A binder for this site on a nuclear transport factor 2 family protein from Streptomyces has to deal with mixed chemistry. Hydrophobic side chains from helices and strands lie close to acidic and basic ones, and covering the greasy surface risks taking water away from charges that then need new partners.

The target sequence is: MGRNTETLQRFLALIESGAIEEALRLMDPEVVIHEAESLPYSGDFHGPEGFIRLAETVFGLATLSLSDVRLLEDGDTVISRSKAKFTARATGRVLETEVVELYTFRDARIIEIDAFYKDTHAVVEILRP

The starting binder is a nanobody (VHH): QVQLQESGGGLVQAGGSLRLSCKASGITLSRFTTTWYRQAPGKERELVALITIFGGTKTVDSVKGRFTISRDNVQNTVYLEMNNLKPEDTAVYYCNADGWLTDPNYWGQGTQVTVSS

Predicted complex (target, then binder):
């Protein structure tokens, strides 16, 4: 298991436990998170503070849980494939889908997260009021 | 054992104020998103306000400017301060806590708010 895979596992565990400030320390100060353009939380989010803004936006719309997380490492990139369960706060509707995220590392810190959804349209529709 | 306990509901005249409390045991609310929902008789449960683990807040348009959500980490309690209450605010108010990447979430038993004209 590579160093970057171990770092990502620690990052995800810290997030799951609610130890968010500790998780942010595994990010490069210049990190960028890319979200799909059709989503209500679309765009690029810069720095650890941008990650917090993204999380607050997503949590304002839905709950989210991940399961069956599988990690593949290739060079400076760790690919995360997981099942994702969204529950829309406005309607209580549930969507179960899959997400792939590409985590790029520099100096053992996350410098880029690129998020891809198996069905971006379904995510857009579940989050519609 | 996790428990959310709402309190502070009651009967109030239109234009009045109430402060609801959601006190948690078995979990630390600063590690969760805490949401107030309400349900009037014959209606679906609706979101009212939430406070995130980072302290960001959101309120729905129908109560914006009248209701304020806040959290006291020392008391492990989330509050809903309700001002200028209207008869349409009459409902059972529920506290809910959920974390990122966690399932299931937690619910309180609810507290009745009745606003008379």
């Amino acid at each position: 298991m590579g160093r970057n895979t171990e770092t990502l596992q620690r990052f995800l565990a810290l997030i799951e436990s609610g130890a968010i400030e500790e998780a942010l320390r595994l990010m490069d100060p210049e990190v960028v998170i890319h979200e799909a353009e059709s989503l209500p939380y679309s765009g690029d989010f810069h720095g650890p503070e941008g990650f917090i803004r993204l999380a607050e936006t997503v949590f304002g719309l839905a709950t989210l849980s991940l399961s069956d997380v599988r990690l593949l490492e290739d060079g400076d990139t760790v690919i995360s494939r997981s099942k994702a369960k969204f529950t829309a706060r406005a309607t209580g509707r549930v969507l179960e889908t899959e997400v792939v995220e590409l985590y790029t590392f520099r100096d053992a810190r996350i410098i880029e997260i690129d998020a891809f959804y198996k069905d971006t349209h379904a995510v857009v529709e579940i989050l519609r009021p | 054992q996790v428990q959310l306990q709402e309190s502070g509901g009651g009967l109030v005249q239109a234009g009045g104020s109430l402060r609801l409390s959601c006190k948690a045991s078995g979990i630390t609310l600063s590690r969760f998103t805490t949401t107030w929902y309400r349900q009037a008789p014959g209606k679906e449960r609706e979101l009212v306000a939430l406070i995130t683990i980072f302290g960001g807040t959101k309120t729905v348009d129908s109560v914006k400017g009248r209701f304020t959500i806040s959290r006291d980490n020392v008391q492990n309690t989330v509050y809903l301060e309700m001002n200028n209450l209207k008869p349409e605010d009459t409902a059972v108010y529920y506290c809910n806590a959920d974390g990122w990447l966690t399932d299931p979430n937690y619910w309180g038993q609810g507290t009745q708010v009745t606003v008379s004209s």

The structures here are computed, so every effect on binding is a prediction rather than a measurement. Numbering is sequential along each chain and follows no antibody scheme. Each step mutates the reference, meaning the best design so far.

## Step 1: Asp98 in CDR3

Asp98Thr makes the nanobody far less likely to bind, by the model. Asp98 forms a salt bridge with target Arg89 and rests against target Thr63, whereas the mutant has no reliable pose. Threonine is neutral, so the lost charge pairing is the probable cause.

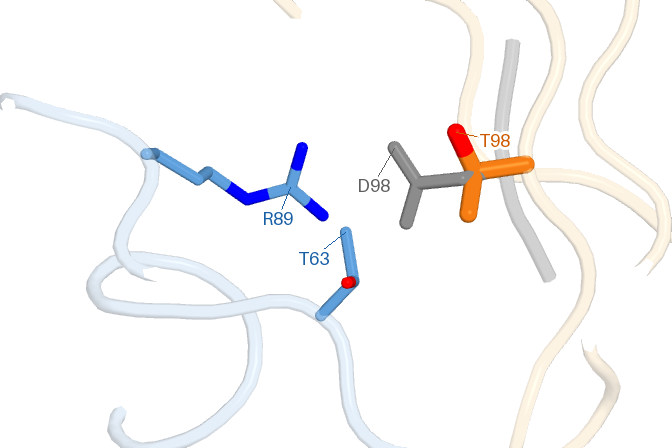
Asp98Thr beside target Thr63 and Arg89, with the old side chain gray, the new one orange and target residues blue. Only one of the repeated predictions is pictured each time, with dashes for its possible hydrogen bonds; only those that persist from model to model count as bonds in the text.

## Step 2: Across the three CDRs

With Thr35Tyr/Gly56Lys/Lys58Asn/Trp100Ile, predicted binding is much less likely. In the reference, Thr35 hydrogen-bonds to target Arg89 and Lys58 to the backbone of target Gly60, while Trp100 covers target Ile15, Ala55, Phe59 and Leu64. The variant cannot be placed with confidence, and no single mutation can be blamed.

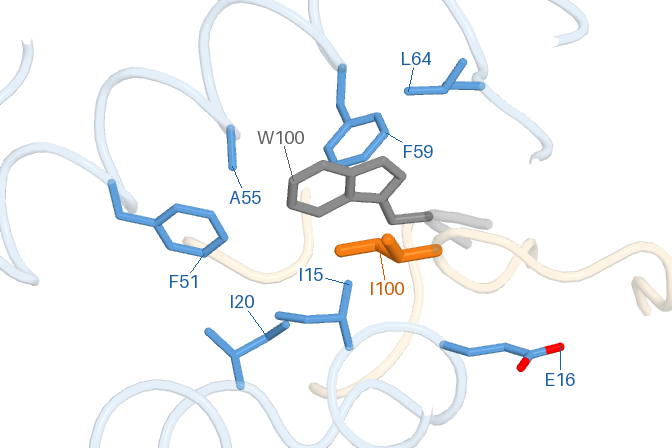
Trp100Ile among target residues including Ile15, Ala55, Phe59 and Leu64.

## Step 3: Threonines and aliphatic residues

Thr33Ser/Thr35Val/Ile53Lys/Leu101Ile is far less likely to bind in the model, which settles on no clear complex. Leu101 in CDR3 normally contacts target Ile15, Glu16 and Leu66 and pairs its backbone with target Leu64. Isoleucine branches nearer the backbone and might disturb that fit, while Val35 lacks the hydroxyl for bonding to target Arg89.

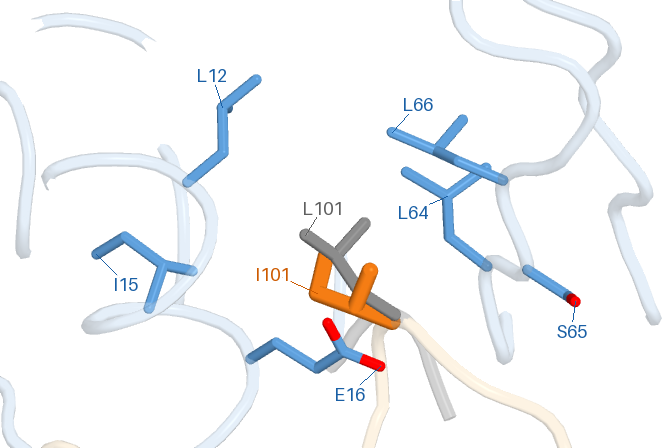
Leu101Ile with target Ile15, Glu16, Leu64 and Leu66.

## Step 4: Arg31 and three other positions

The model rates Arg31Tyr/Thr33Ser/Leu50Ala/Trp100Asn much less likely to bind. Arg31 in CDR1 ordinarily hydrogen-bonds to the backbone of target Ser17, and Leu50 leans on target Arg89. Replacing both while putting a polar amide at position 100 may cost too much, though the pose is too uncertain to tell.

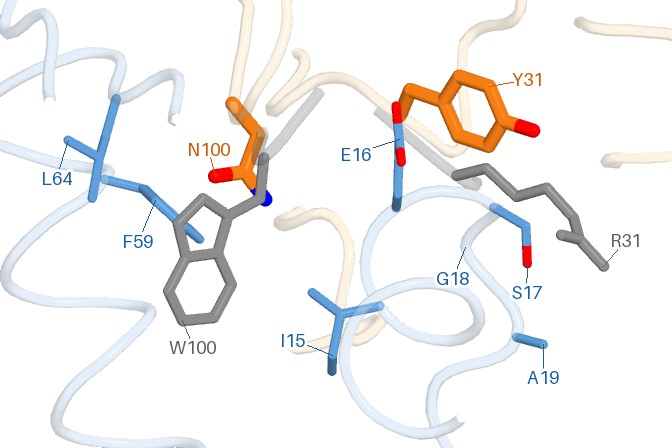
Trp100Asn and Arg31Tyr with target Ile15, Ser17, Gly18 and Phe59.

## Step 5: Phe54 and CDR3

Phe54Leu/Gly99Phe/Trp100Arg/Leu101Asn also leaves binding far less likely, as modelled, with no dependable pose. Phe54 in CDR2 sits against target Ile20, Ile52 and Glu56 in the reference. The variant shrinks that side chain and offers charged or polar groups to the patch around target Ile15, plausibly a poor match.

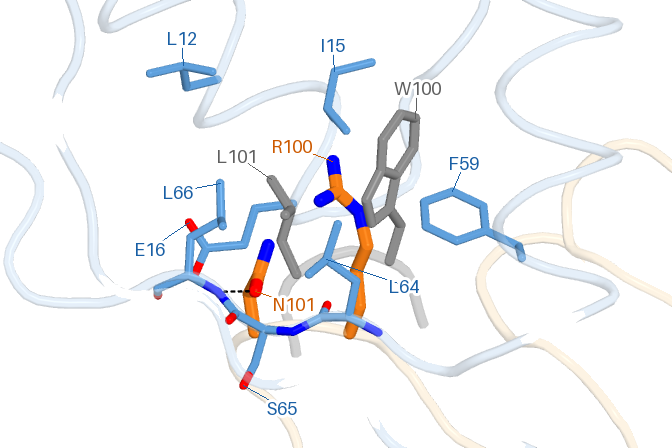
Trp100Arg and Leu101Asn near target Ile15, Phe59, Leu64 and Leu66.

## Step 6: Added charges and rings

For Thr35Tyr/Leu50Glu/Thr52Lys/Leu101Trp, the computed chance of binding falls sharply. The mutations replace the threonines that hydrogen-bond to target Arg89 and Glu56. Glu50 and Lys52 look complementary to those charges on paper, but alongside two bulky rings they yield no convincing complex.

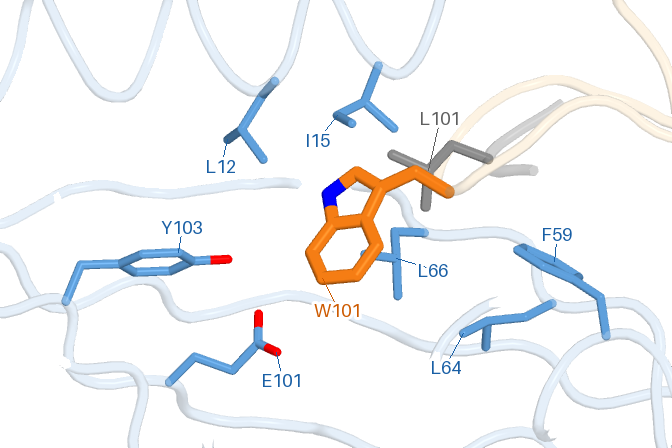
Leu101Trp with target Leu12, Ile15, Phe59, Leu64 and Leu66.

## Step 7: Leu50 in CDR2

Leu50Tyr alone is enough to make the design far less likely to bind, by the model. Leucine lies against target Arg89, which binder Thr35, Leu47 and Asp98 also contact. A tyrosine ring may crowd this cluster, although there is no trustworthy pose to confirm it.

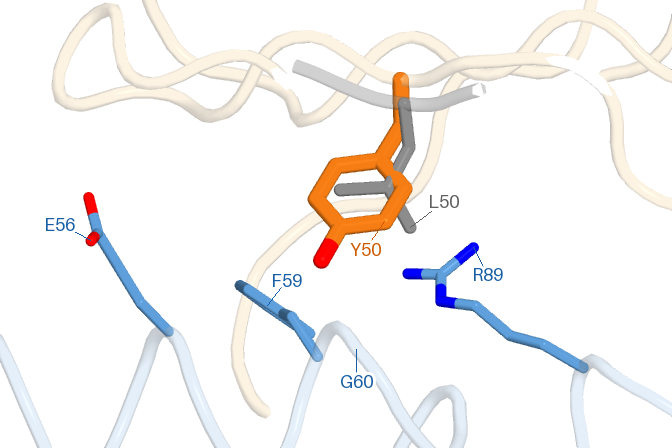
Leu50Tyr with target Glu56, Phe59, Gly60 and Arg89.

## Step 8: Methionine at 99

Gly99Met is predicted to be less likely to bind, so the starting design remains the reference. Gly99 in CDR3 only grazes target Leu64. Methionine reaches target Ser17, but Asp98 loses its contact with target Thr63, and a nonpolar chain probably gains little on this polar edge.

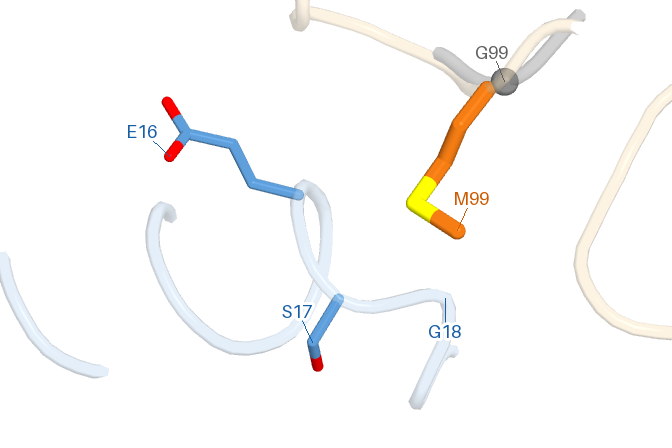
Gly99Met beside target Glu16, Ser17 and Gly18.

## Step 9: Arginine at 99

Gly99Arg is more likely to bind, by the model, and becomes the reference. Arginine also lies against target Ser17, but adds a hydrogen bond to the backbone of target Glu16. Elsewhere, Leu50 picks up target Gly60. The contrast with methionine suggests that reach pays here when the side chain ends in a hydrogen-bond donor.

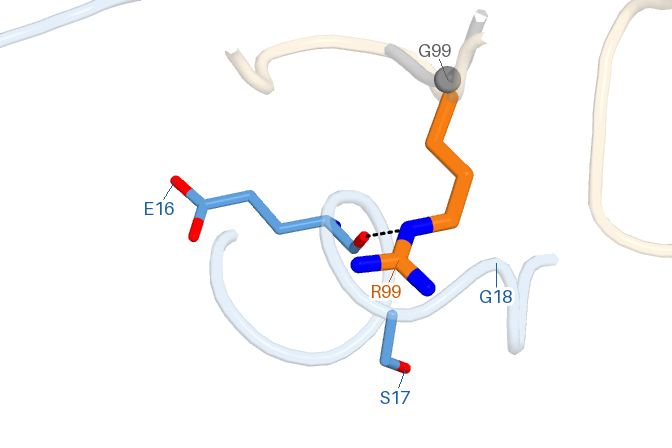
Gly99Arg beside target Glu16, Ser17 and Gly18.

## Step 10: Isoleucine at 50

On the new reference, Leu50Ile lowers the predicted likelihood of binding. Both isomers contact target Gly60 and Arg89. Leu101 loses touch with target Phe59, yet gains a backbone hydrogen bond to target Leu66, and Arg99 gains one to target Ser17. These mixed changes do not clearly explain the result.

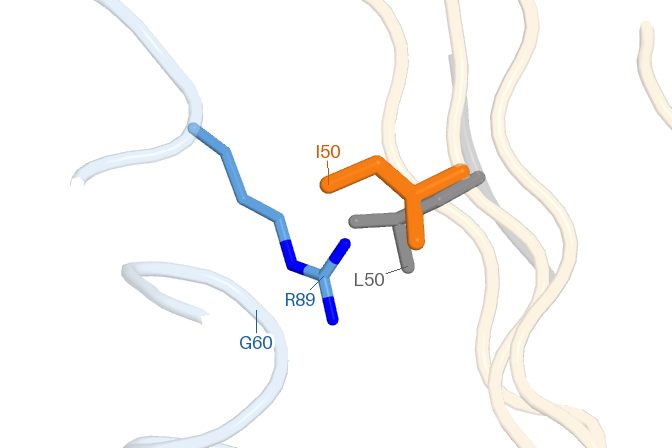
Leu50Ile with target Gly60 and Arg89.

## Step 11: Serine at 99

Binding becomes far less likely in the model with Arg99Ser. Serine merely brushes target Glu16 and seems too short to reach its backbone as arginine does. Leu50 also loses target Gly60, and Leu101 trades target Phe59 for Glu16. Arg99 stays.

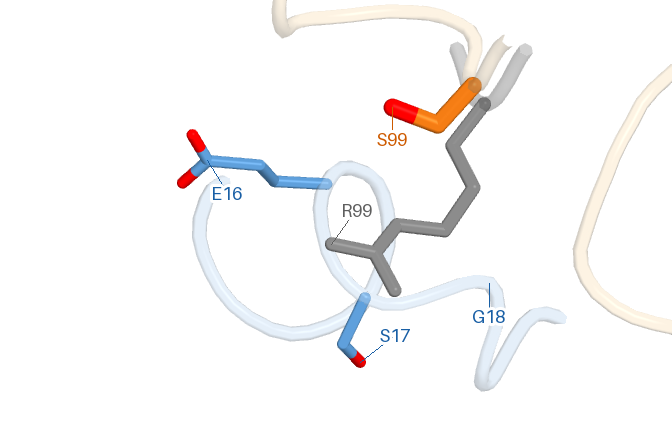
Arg99Ser next to target Glu16, Ser17 and Gly18.

## Step 12: Ile53 in CDR2

Ile53Phe comes out less likely to bind in the prediction. The ring keeps isoleucine's contact with target Ile20 and adds target Phe59. Some neighbors gain contacts too, but Trp100 loses target Ile20, Leu101 loses target Phe59, and Thr52 no longer rests on target Glu56. The larger residue may be competing for surface that the binder already covers.

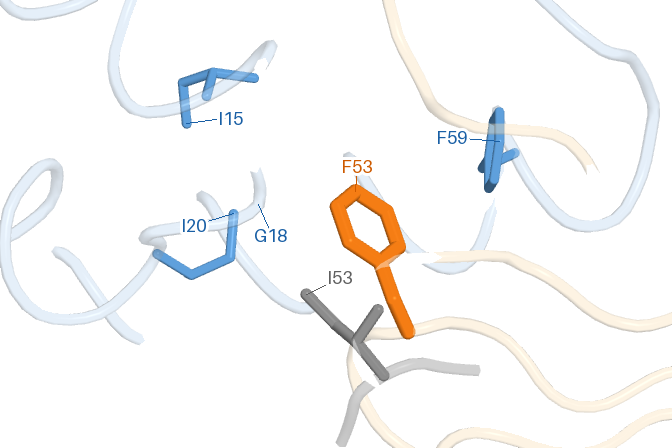
Ile53Phe with target Ile15, Gly18, Ile20 and Phe59.

## Step 13: Four aromatic substitutions

Phe54His/Gly56Tyr/Trp100Phe/Leu101Tyr is much less likely to bind, by the model, and its placement is unresolved. Phe54 and Leu101 normally meet hydrophobic target residues, including Ile20 and Leu66 respectively. More polar rings may suit those spots poorly, but the four effects cannot be separated.

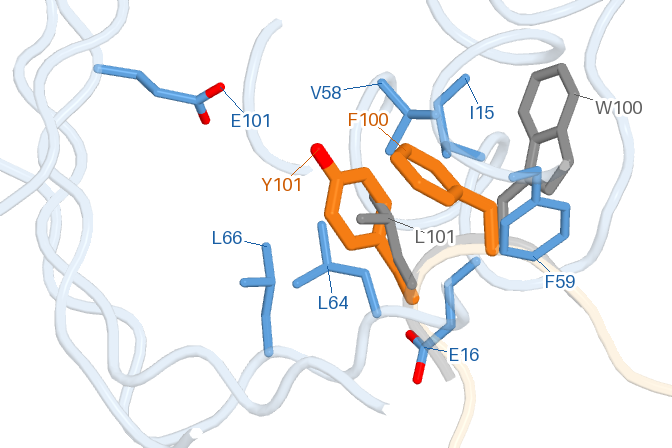
Leu101Tyr and Trp100Phe with target Ile15, Phe59, Leu64 and Leu66.

## Step 14: Positions 35, 54, 99 and 101

The modelled odds of binding drop steeply with Thr35Ile/Phe54Ser/Arg99Lys/Leu101Gly, and no credible pose emerges. Ser54 and Gly101 strip away side chains that cover the target's hydrophobic patch, and Ile35 cannot hydrogen-bond to target Arg89. With so much removed, this says little about lysine at 99.

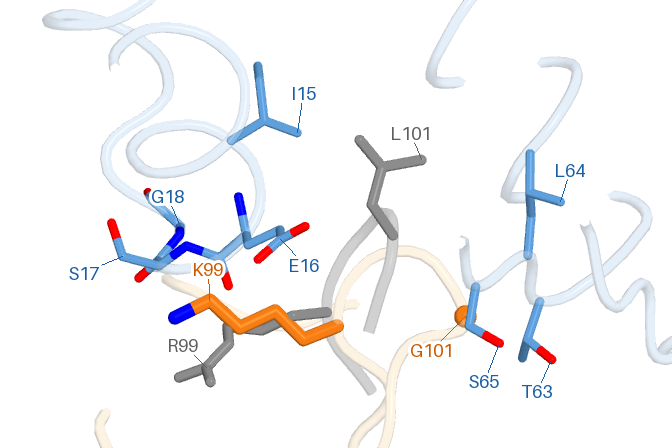
Leu101Gly and Arg99Lys, laid onto the earlier design's pose, near target Ile15, Glu16, Ser17 and Leu64.

## Step 15: Positions 32, 53, 100 and 103

Phe32Leu/Ile53Val/Trp100Ala/Asp103Glu is far more likely to bind, by the model, and all four mutations carry forward. Asp103 hardly reaches target Ser65 and Lys85, whereas glutamate, one carbon longer, contacts Ser65 and forms a salt bridge with Lys85. Val53 touches target Gly18 as well as Ile20, and position 32 has no stable target contact before or after.

Ala100 retains target Ile15 and Phe59 but gives up Ile20 and Ala55. Meanwhile Phe54 gains target Ile15, Ala55 and Phe59, which suggests that it moves into space the tryptophan vacates. The improvement comes despite Thr52 letting go of target Glu56 and Asp98 of target Thr63, and the credit belongs to the set as a whole.

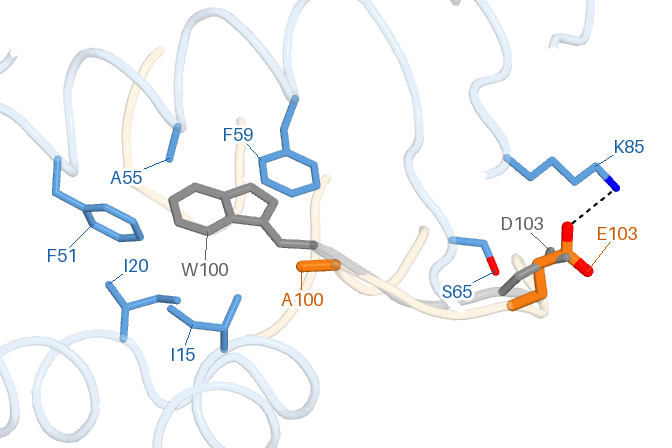
Trp100Ala and Asp103Glu with target Ile15, Phe59, Ser65 and Lys85.

## Step 16: Pro104 in CDR3

Pro104Ala makes predicted binding more likely and is kept. Neither residue holds a steady contact with the target. The Arg99 hydrogen bond to the backbone of target Glu16 shows up again, while Ala100 loses target Ile15. Removing proline's backbone constraint may let the loop adjust, but no direct contact accounts for the gain.

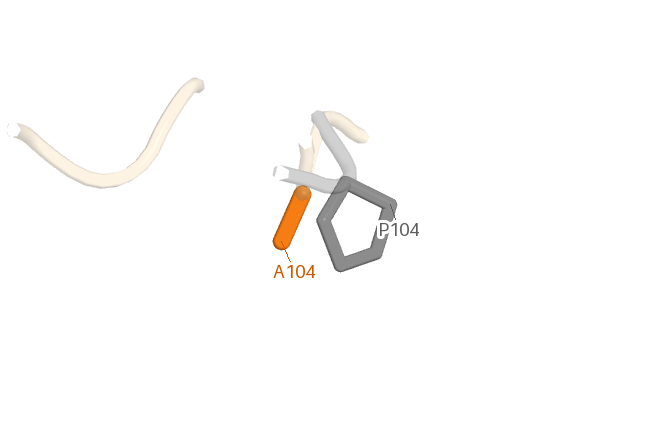
Pro104Ala, with no target residue close enough to be drawn.

## The final design

The best design overall carries Phe32Leu/Ile53Val/Gly99Arg/Trp100Ala/Asp103Glu/Pro104Ala and is far more likely to bind than the start, by the model.

Its sequence is: QVQLQESGGGLVQAGGSLRLSCKASGITLSRLTTTWYRQAPGKERELVALITVFGGTKTVDSVKGRFTISRDNVQNTVYLEMNNLKPEDTAVYYCNADRALTEANYWGQGTQVTVSS

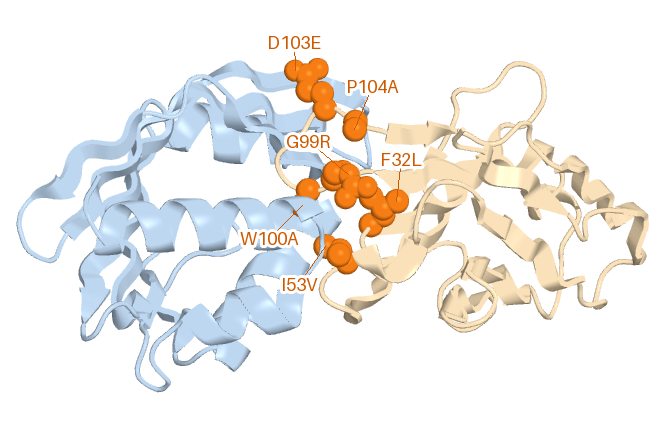
The final complex, with the target pale blue, the binder pale orange and side chains that differ from the start as orange spheres.

The predictions favor a hydrophobic center built on binder Phe54 and Leu101. Both cover target Ile15 and Phe59, with the ring extending across the helices and the leucine pairing its backbone with the target strand at Leu64 and Leu66. Small nonpolar residues at 53 and 100 suit this arrangement, at least in combination.

Around that center, they favor polar side chains that reach a partner. Target Arg89 takes a carboxylate from Asp98 and a hydroxyl from Thr35, and target Lys85 pairs with Glu103. The long donors Arg31, Lys58 and Arg99 bond to the target backbone at Ser17, Gly60 and Glu16 respectively. Away from the contacts, alanine is preferred to proline at 104.

The mutations to avoid, by the model, are threonine at 98, tyrosine or isoleucine at 50, phenylalanine at 53, and methionine or serine at 99. Replacing Thr35, Phe54 or Leu101 also looks risky, although that evidence comes only from combined mutations.